A nanobody against a Pseudonocardia DUF6194 protein

A tyrosine sits in a loop of the target, a DUF6194 domain-containing protein from Pseudonocardia, offering both an aromatic ring for packing and a hydroxyl for hydrogen bonding. The binder modelled against it is a nanobody, numbered sequentially along its chain rather than by an antibody convention.

Target sequence: MDIASIRQHIVDTHPGTSVLEAHGDLYFVHDPARDLPPERQLPWATIVTSDAHDTASRLDRPGVFRLNLGLPKALFADLWPDDAEHDPTALDVLVPHPVYGPMHWVAVLNPDTTWPAVRDLLAHAHALAERKYANASRRRDGA

Starting nanobody: QVQLQESGGGLVQPGGSLRLSCAASGTGFLPLGMGWYRQAPGKERELVASIFMESLENYAESVEGRFTISRDNVKNTLYLQMNSLKPEDTAMYYCRDDTFESWGQGTQVTVSS

Predicted starting complex, target first:
């Protein structure tokens, strides 16, 4: 899967998703009314293409990118029930996010054979973003 | 819960600079989204700048080009570099964590000739 195909899949299959671009990176935000103020446009998935943010994945290799997504805590725990070591530089391997793993974010470089599993995780990440959006709306509106 | 503590405020002349810091503690986890807000006397609290992780930055139009938000994940600290300060930047400045929805107690910035 390349970046363009992953972007198209995410926006076509996850209602309410907007794409923000910054510094060659993509940020996927759940904003179904397209009216969130910028500080509430919190990405539920990102695609990063350089070592500008962190150097853990060696994104300085030609054509290498990292897809990141935020999972529900229980699902994250099921993927890695112990503290085994992970290689965040490996292509096509699902790992905890090298910086934001403690916030239940996961990462994969250039998903290929992992794409069916990653696609299913994207659906869970989007559902979590929908719940956070609905909960935040109730707090504002008193619903 | 995350606990937030601001510092770096003070009195400065117009055209001057200040660097605000916000130390985050409490949970052992890094907040995903953070921001700086300000409230001048008699006005509503308003966003100054926000950041997601290390890179997705947003600025209020009134401060764009003069203020820079950044963070250090080793120190778990959010920064606001404020340059070319104006009297209208006078306010109490607050740090906020959007993940846990926590606020700091604020640090006063006063820009006066």
């Amino acid at each position: 899967m390349d970046i363009a195909s992953i972007r198209q899949h995410i926006v076509d299959t996850h209602p309410g998703t907007s794409v923000l671009e910054a510094h060659g990176d993509l940020y996927f935000v759940h904003d179904p009314a397209r009216d969130l103020p910028p500080e509430r446009q919190l990405p539920w998935a990102t695609i990063v293409t350089s070592d500008a943010h962190d150097t853990a994945s060696r994104l300085d290799r030609p054509g290498v990118f990292r897809l990141n997504l935020g999972l529900p805590k229980a699902l994250f725990a099921d993927l890695w029930p112990d503290d085994a070591e992970h290689d965040p530089t490996a292509l096509d391997v699902l790992v905890p996010h090298p910086v934001y793993g403690p916030m239940h974010w996961v990462a994969v470089l250039n998903p290929d054979t992992t794409w069916p599993a990653v696609r299913d995780l994207l659906a869970h990440a989007h559902a979590l973003a929908e719940r956070k959006y609905a909960n935040a709306s109730r707090r504002r509106d008193g619903a | 819960q995350v606990q937030l503590q601001e510092s770096g405020g003070g009195l400065v002349q117009p055209g001057g600079s200040l660097r605000l810091s916000c130390a985050a503690s409490g949970t052992g986890f890094l907040p995903l989204g953070m921001g700086w807000y300000r409230q001048a006397p008699g006005k509503e609290r308003e966003l100054v700048a926000s950041i997601f992780m290390e890179s997705l930055e947003n600025y209020a139009e009134s401060v764009e080009g003069r203020f820079t938000i950044s963070r250090d994940n080793v120190k778990n600290t959010l920064y606001l570099q404020m340059n070319s300060l104006k009297p209208e930047d006078t306010a109490m400045y607050y740090c906020r964590d959007d993940t846990f929805e926590s606020w700091g107690q604020g640090t006063q910035v006063t820009v006066s000739s």

That tyrosine, Tyr100, is met by residues from the nanobody's CDR1, CDR2 and framework. CDR2 also reaches the target's Tyr27, Pro43 and Trp105, and CDR3 reaches its Arg139. All structures and effects here are computed, and none has been confirmed by experiment. Each round makes replacements in the best design so far, the parent, and is judged against it.

The first round makes T99E and E101G in CDR3, and predicted affinity increases. The binder's Thr99 only grazed the target's Met103, whereas glutamate lies against Leu42 and forms a salt bridge with Lys132. Glycine gives up the bridge that the binder's Glu101 made to Arg139. The new charge pairing, supported by packing, may outweigh the old one. This design becomes the parent.

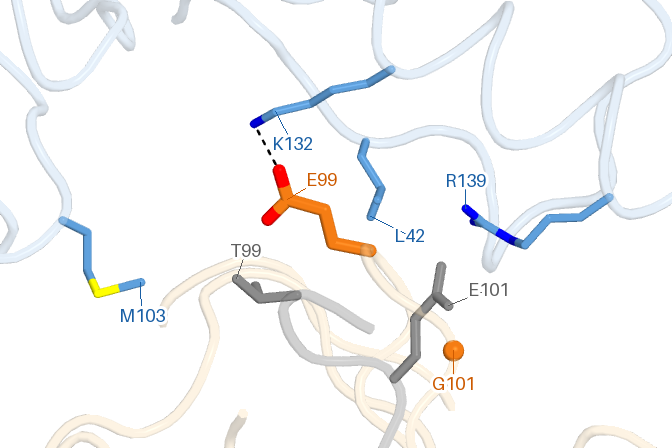
T99E and E101G, with old side chains in gray, new ones in orange, and the target's Leu42, Met103, Lys132 and Arg139 in blue. Dashes in these pictures mark polar contacts in a single prediction; only those that persist from model to model count as bonds in the text.

With M53V and L56R in CDR2, predicted affinity decreases sharply. The shorter valine keeps the target's Tyr100 but loses Trp105. The binder's Leu56 rested on the target's Leu20, Tyr27 and Pro43, while arginine merely brushes Tyr27. Both replacements strip away nonpolar packing, a likely cause of the decline.

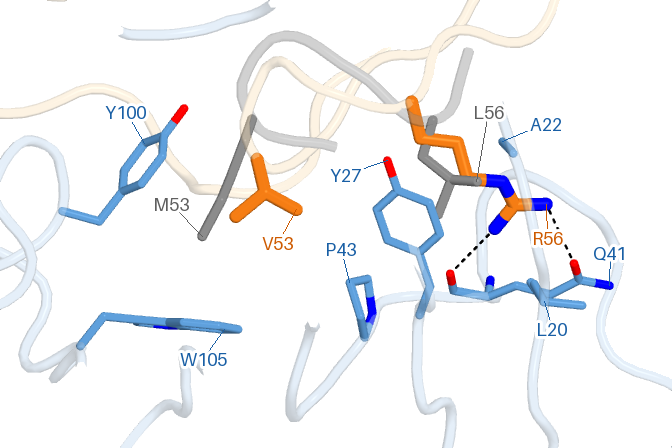
L56R and M53V near the target's Leu20, Tyr27, Pro43, Tyr100 and Trp105.

Next come M53D and E54K, and predicted affinity decreases. Aspartate hydrogen-bonds to the target's His53 and Tyr100 but leaves Trp105. Lysine loses the packing and the bond to Tyr100 that glutamate supplied, and the binder's Ser55 no longer bonds to Tyr27. The new polar contacts apparently do not repay these losses.

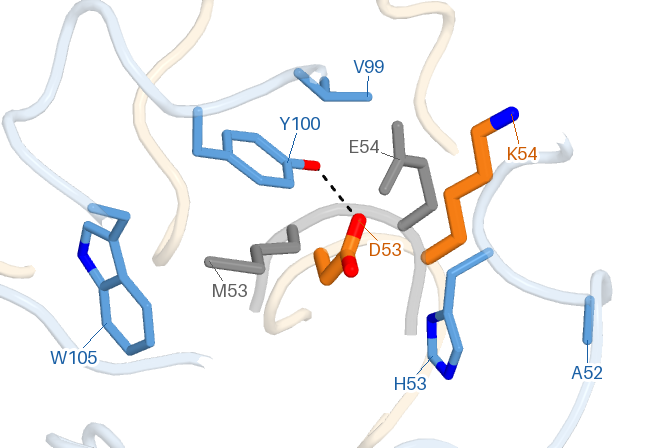
M53D and E54K beside the target's His53, Tyr100 and Trp105.

Pairing M53F with N58M, also in CDR2, brings a large decrease in predicted affinity. Phenylalanine still touches the target's Tyr100 and Trp105, and the new methionine still touches Pro38. The binder's Ser50 and framework Asn73 lose some packing, but the contacts do not readily explain so large a fall.

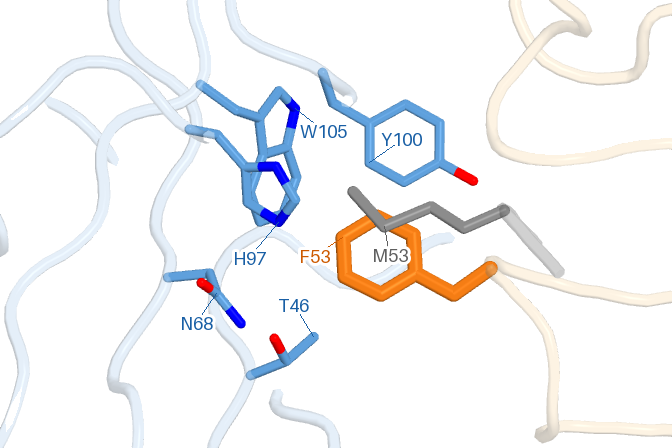
M53F with the target's Thr46, His97, Tyr100 and Trp105.

When CDR2 takes S50R and F52Q, predicted affinity decreases. Both new side chains hydrogen-bond to the target's backbone at Pro38, and arginine also bonds to Gln41. However, the binder's Phe52 no longer covers Pro43 and Trp105, and its Leu56 slips off Pro43. Hydrogen bonds, which compete with water, may be a poor exchange for that packing.

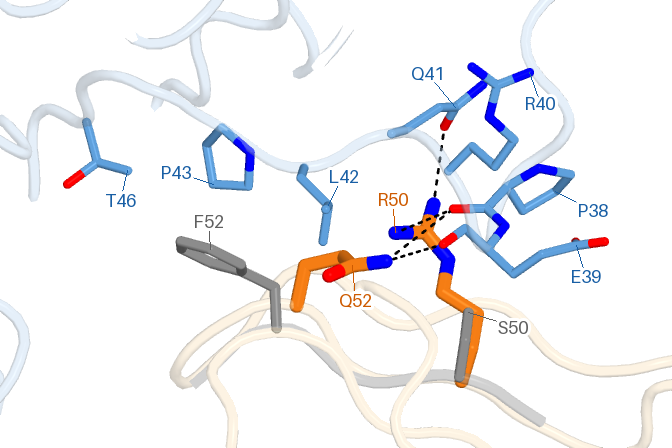
F52Q and S50R along the target's Pro38, Glu39, Gln41, Leu42 and Pro43.

The following round combines M53E and E54K, and predicted affinity decreases steeply. The new glutamate holds the target's Tyr100 but not Trp105, while lysine loses Tyr100 and scarcely reaches His53. Thinner contact around these rings may contribute.

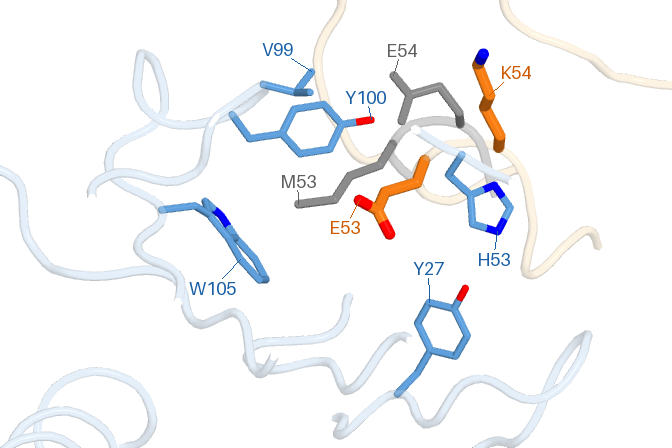
M53E and E54K near the target's His53, Tyr100 and Trp105.

After S50A and F52L, predicted affinity decreases greatly. Alanine meets the target's Glu39 as serine did. Leucine settles against Gln41 and Leu42 instead of Pro43 and Trp105, and the binder's Leu56 again leaves Pro43. Since glutamine shifted similarly, position 52 seems to need a broad ring rather than just a nonpolar group, though neither replacement is tested alone.

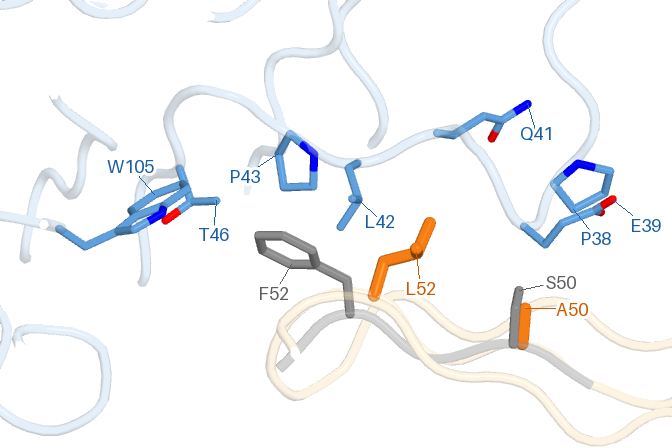
F52L and S50A with the target's Glu39, Gln41, Leu42, Pro43 and Trp105.

G28A in CDR1 and E54F in CDR2 together produce a marked decrease in predicted affinity. Position 28 has no lasting contact before or after. Phenylalanine packs against the target's Tyr100 and bonds to it through the backbone, but loses His53. That loss may matter, as may the flexibility surrendered with the glycine.

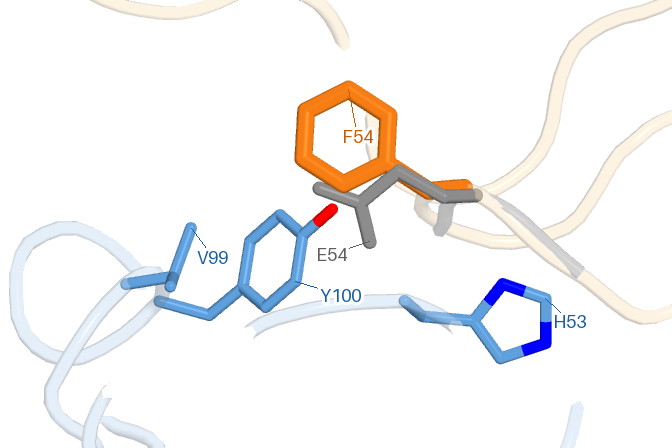
E54F beside the target's His53, Val99 and Tyr100.

With D98N and F100D in CDR3, predicted affinity increases. Position 98 stays in faint contact with the target's Glu39 and Leu42, but no longer places one acid near another. The binder's Phe100 had only skimmed the target's Arg139, whereas aspartate hydrogen-bonds to it through its own backbone. Better matching of charge is a plausible explanation, and both replacements pass into the new parent.

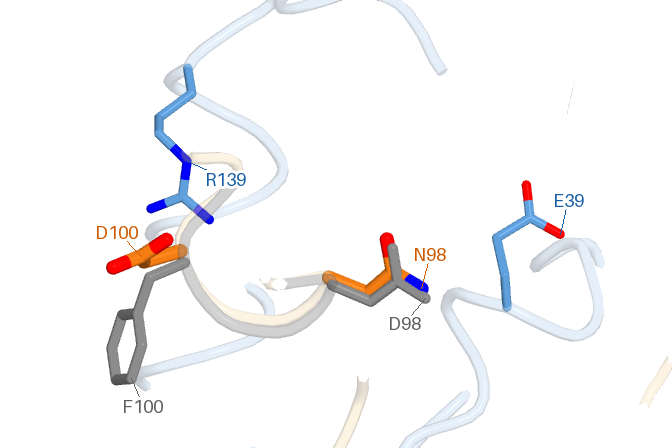
D98N and F100D with the target's Glu39 and Arg139.

M53E and E54K return on this parent, and predicted affinity is essentially unchanged. Contact with the target's Trp105 is again lost at position 53. Here, however, the binder's Glu54 lay close to the target's Asp54, and lysine removes that repulsion, perhaps offsetting the loss. The same pair can thus fare differently on different parents. The parent is retained.

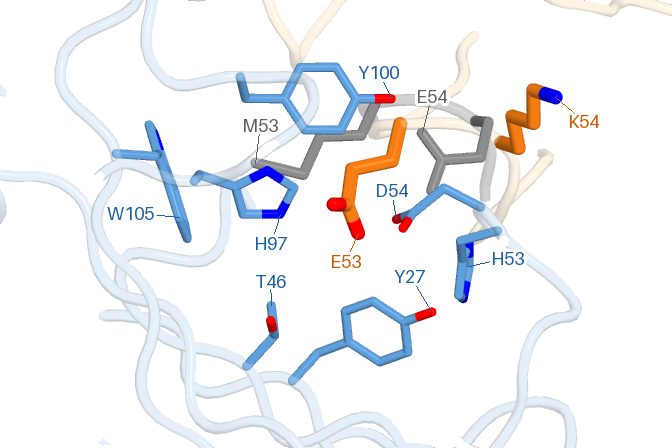
E54K and M53E near the target's His53, Asp54, Tyr100 and Trp105.

L32V and G33S in CDR1 leave predicted affinity about level. Valine keeps the target's Tyr100 and Met103 but falls short of Trp105, and serine, like glycine, hardly meets Leu42. The binder's Phe52 gains packing against Tyr27 and Thr46, which may compensate. Neither replacement is kept.

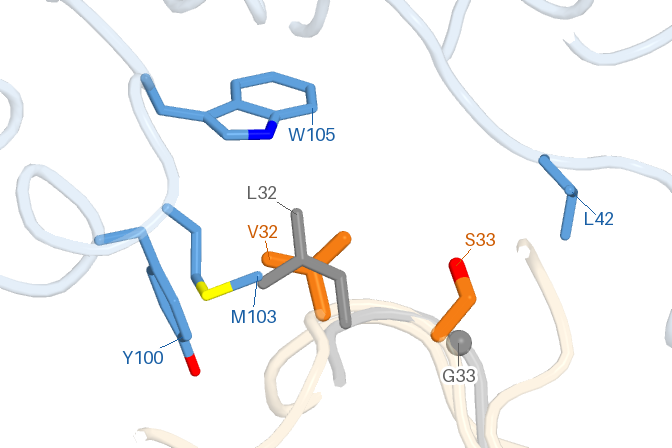
L32V and G33S with the target's Leu42, Tyr100, Met103 and Trp105.

The next round joins F29Y in CDR1 to N58R, with no appreciable change in predicted affinity. Phenylalanine spanned the target's Tyr100, Pro102 and Met103, while tyrosine retains only Met103. Arginine keeps Pro38 and adds a hydrogen bond to Gln41. Gain and loss may cancel, and the parent stands.

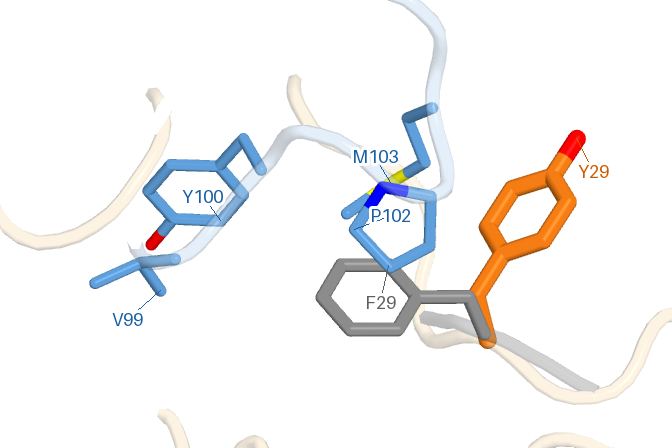
F29Y near the target's Tyr100, Pro102 and Met103.

When F29Y is paired with E54K, predicted affinity increases. Tyrosine now rests on the target's Pro102 and Met103. Lysine gives up Tyr100 but packs against His53, bonds to it through the backbone, and ends the repulsion with the target's Asp54. Unlike the earlier designs with this lysine, this one keeps the binder's Met53. Charge relief with that packing intact is a reasonable reading, although the lysine is never tested alone. This design becomes the parent.

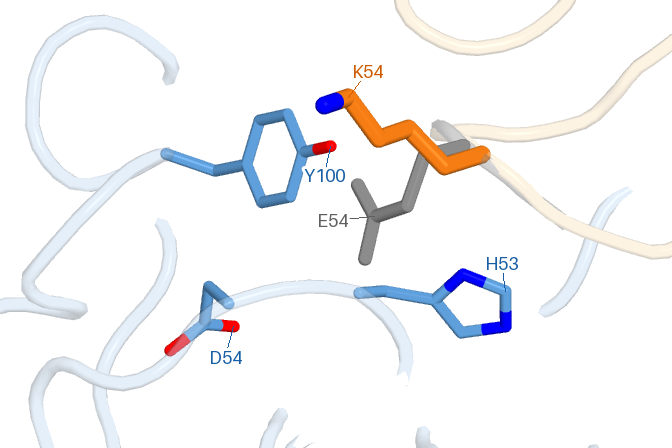
E54K beside the target's His53, Asp54 and Tyr100.

For P31F in CDR1 and D100E in CDR3, predicted affinity decreases. Phenylalanine makes little more contact than proline did, and the longer glutamate loses the backbone bond to the target's Arg139. The binder's Tyr29 also leaves Pro102, and its Glu99 stops packing against Lys132, suggesting that both loops sit less well.

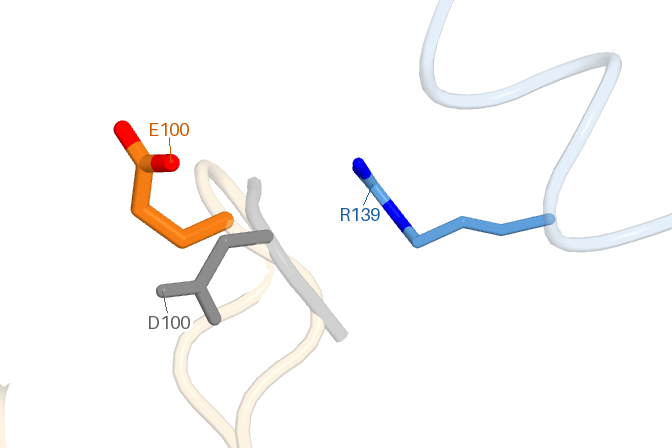
D100E next to the target's Arg139.

Predicted affinity also decreases when M53E is combined with N58R. Arginine again bonds to the target's Gln41, but glutamate again misses Trp105, and the binder's Asp100 loses its bond to Arg139. With lysine already at position 54, there is no repulsion left to relieve there, which may expose the cost of losing methionine.

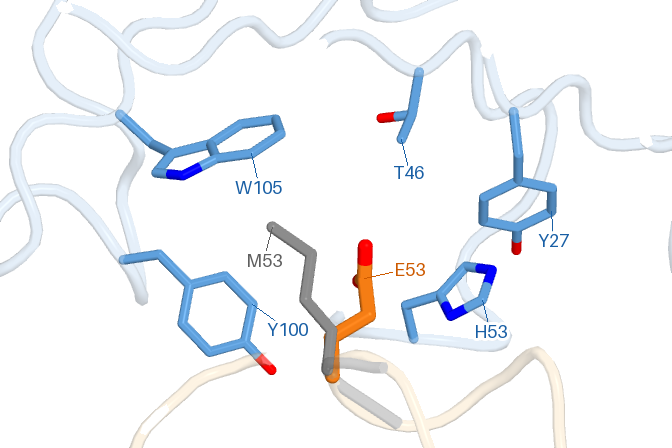
M53E among the target's Tyr27, His53, Tyr100 and Trp105.

With L30F in CDR1 and G101S in CDR3, predicted affinity decreases. Position 30 remains marginal, just brushing the target's Met103. Serine hydrogen-bonds to Arg139, but the binder's Asp100 loses its own bond there and its Glu99 loses packing against Lys132. Glycine may allow a loop shape that serves these neighbours better.

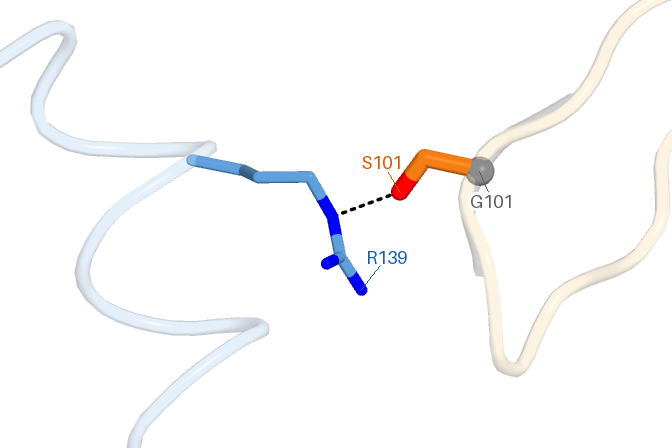
G101S next to the target's Arg139.

S50T and S55R in CDR2 leave predicted affinity much the same. Threonine adds the target's Pro38 to its contact with Glu39. Arginine trades serine's hydrogen bonds to Tyr27 and His53 for a bond to His23, while the binder's Asp100 loses its bond to Arg139. The exchanges appear to balance, and the parent is kept.

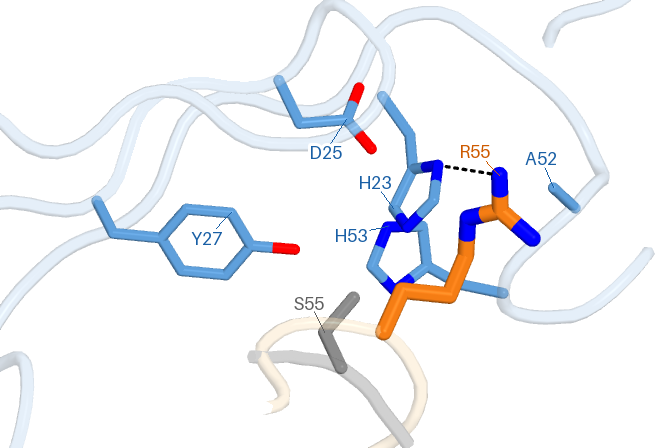
S55R with the target's His23, Tyr27, Ala52 and His53.

The best design overall carries F29Y, E54K, D98N, T99E, F100D and E101G. Its predicted affinity is far higher than that of the starting nanobody, and its interface is modelled with confidence.

Final nanobody: QVQLQESGGGLVQPGGSLRLSCAASGTGYLPLGMGWYRQAPGKERELVASIFMKSLENYAESVEGRFTISRDNVKNTLYLQMNSLKPEDTAMYYCRDNEDGSWGQGTQVTVSS

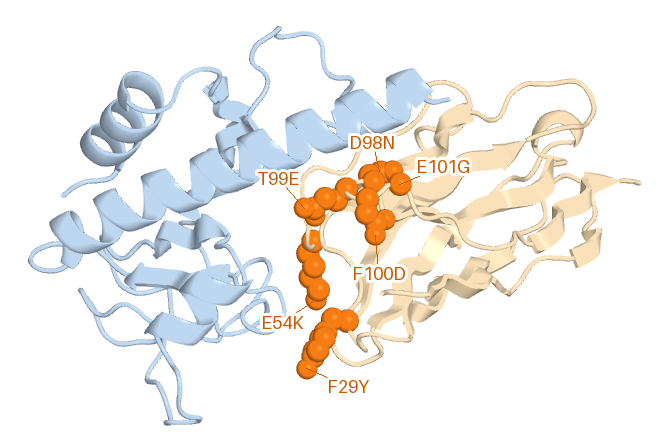
The final complex, with the target in pale blue, the nanobody in pale orange, and side chains that differ from the start as orange spheres.

For this target, the predictions favor a nonpolar core in CDR2: phenylalanine at binder position 52 against the target's Pro43 and Trp105, methionine at 53 across Tyr100 and Trp105, and leucine at 56 on Tyr27 and Pro43. CDR1 extends it with an aromatic ring at 29 over Pro102 and Met103, and leucine or valine at 32, while framework Asn73 hydrogen-bonds to the target's Tyr100.

Around this core, the predictions favor matched charges: lysine at binder position 54 near the target's His53 and Asp54, neutral asparagine at 98 near Glu39, glutamate at 99 for Lys132, and aspartate at 100 by Arg139, followed by glycine. Positions 50 and 55 appear to have some latitude. Because replacements come in pairs, these individual preferences remain inferences. The predictions argue against shrinking or charging the core, swapping its methionine for a ring, adding bulk at CDR1 positions 30 and 31, and gaining hydrogen bonds at the expense of existing packing.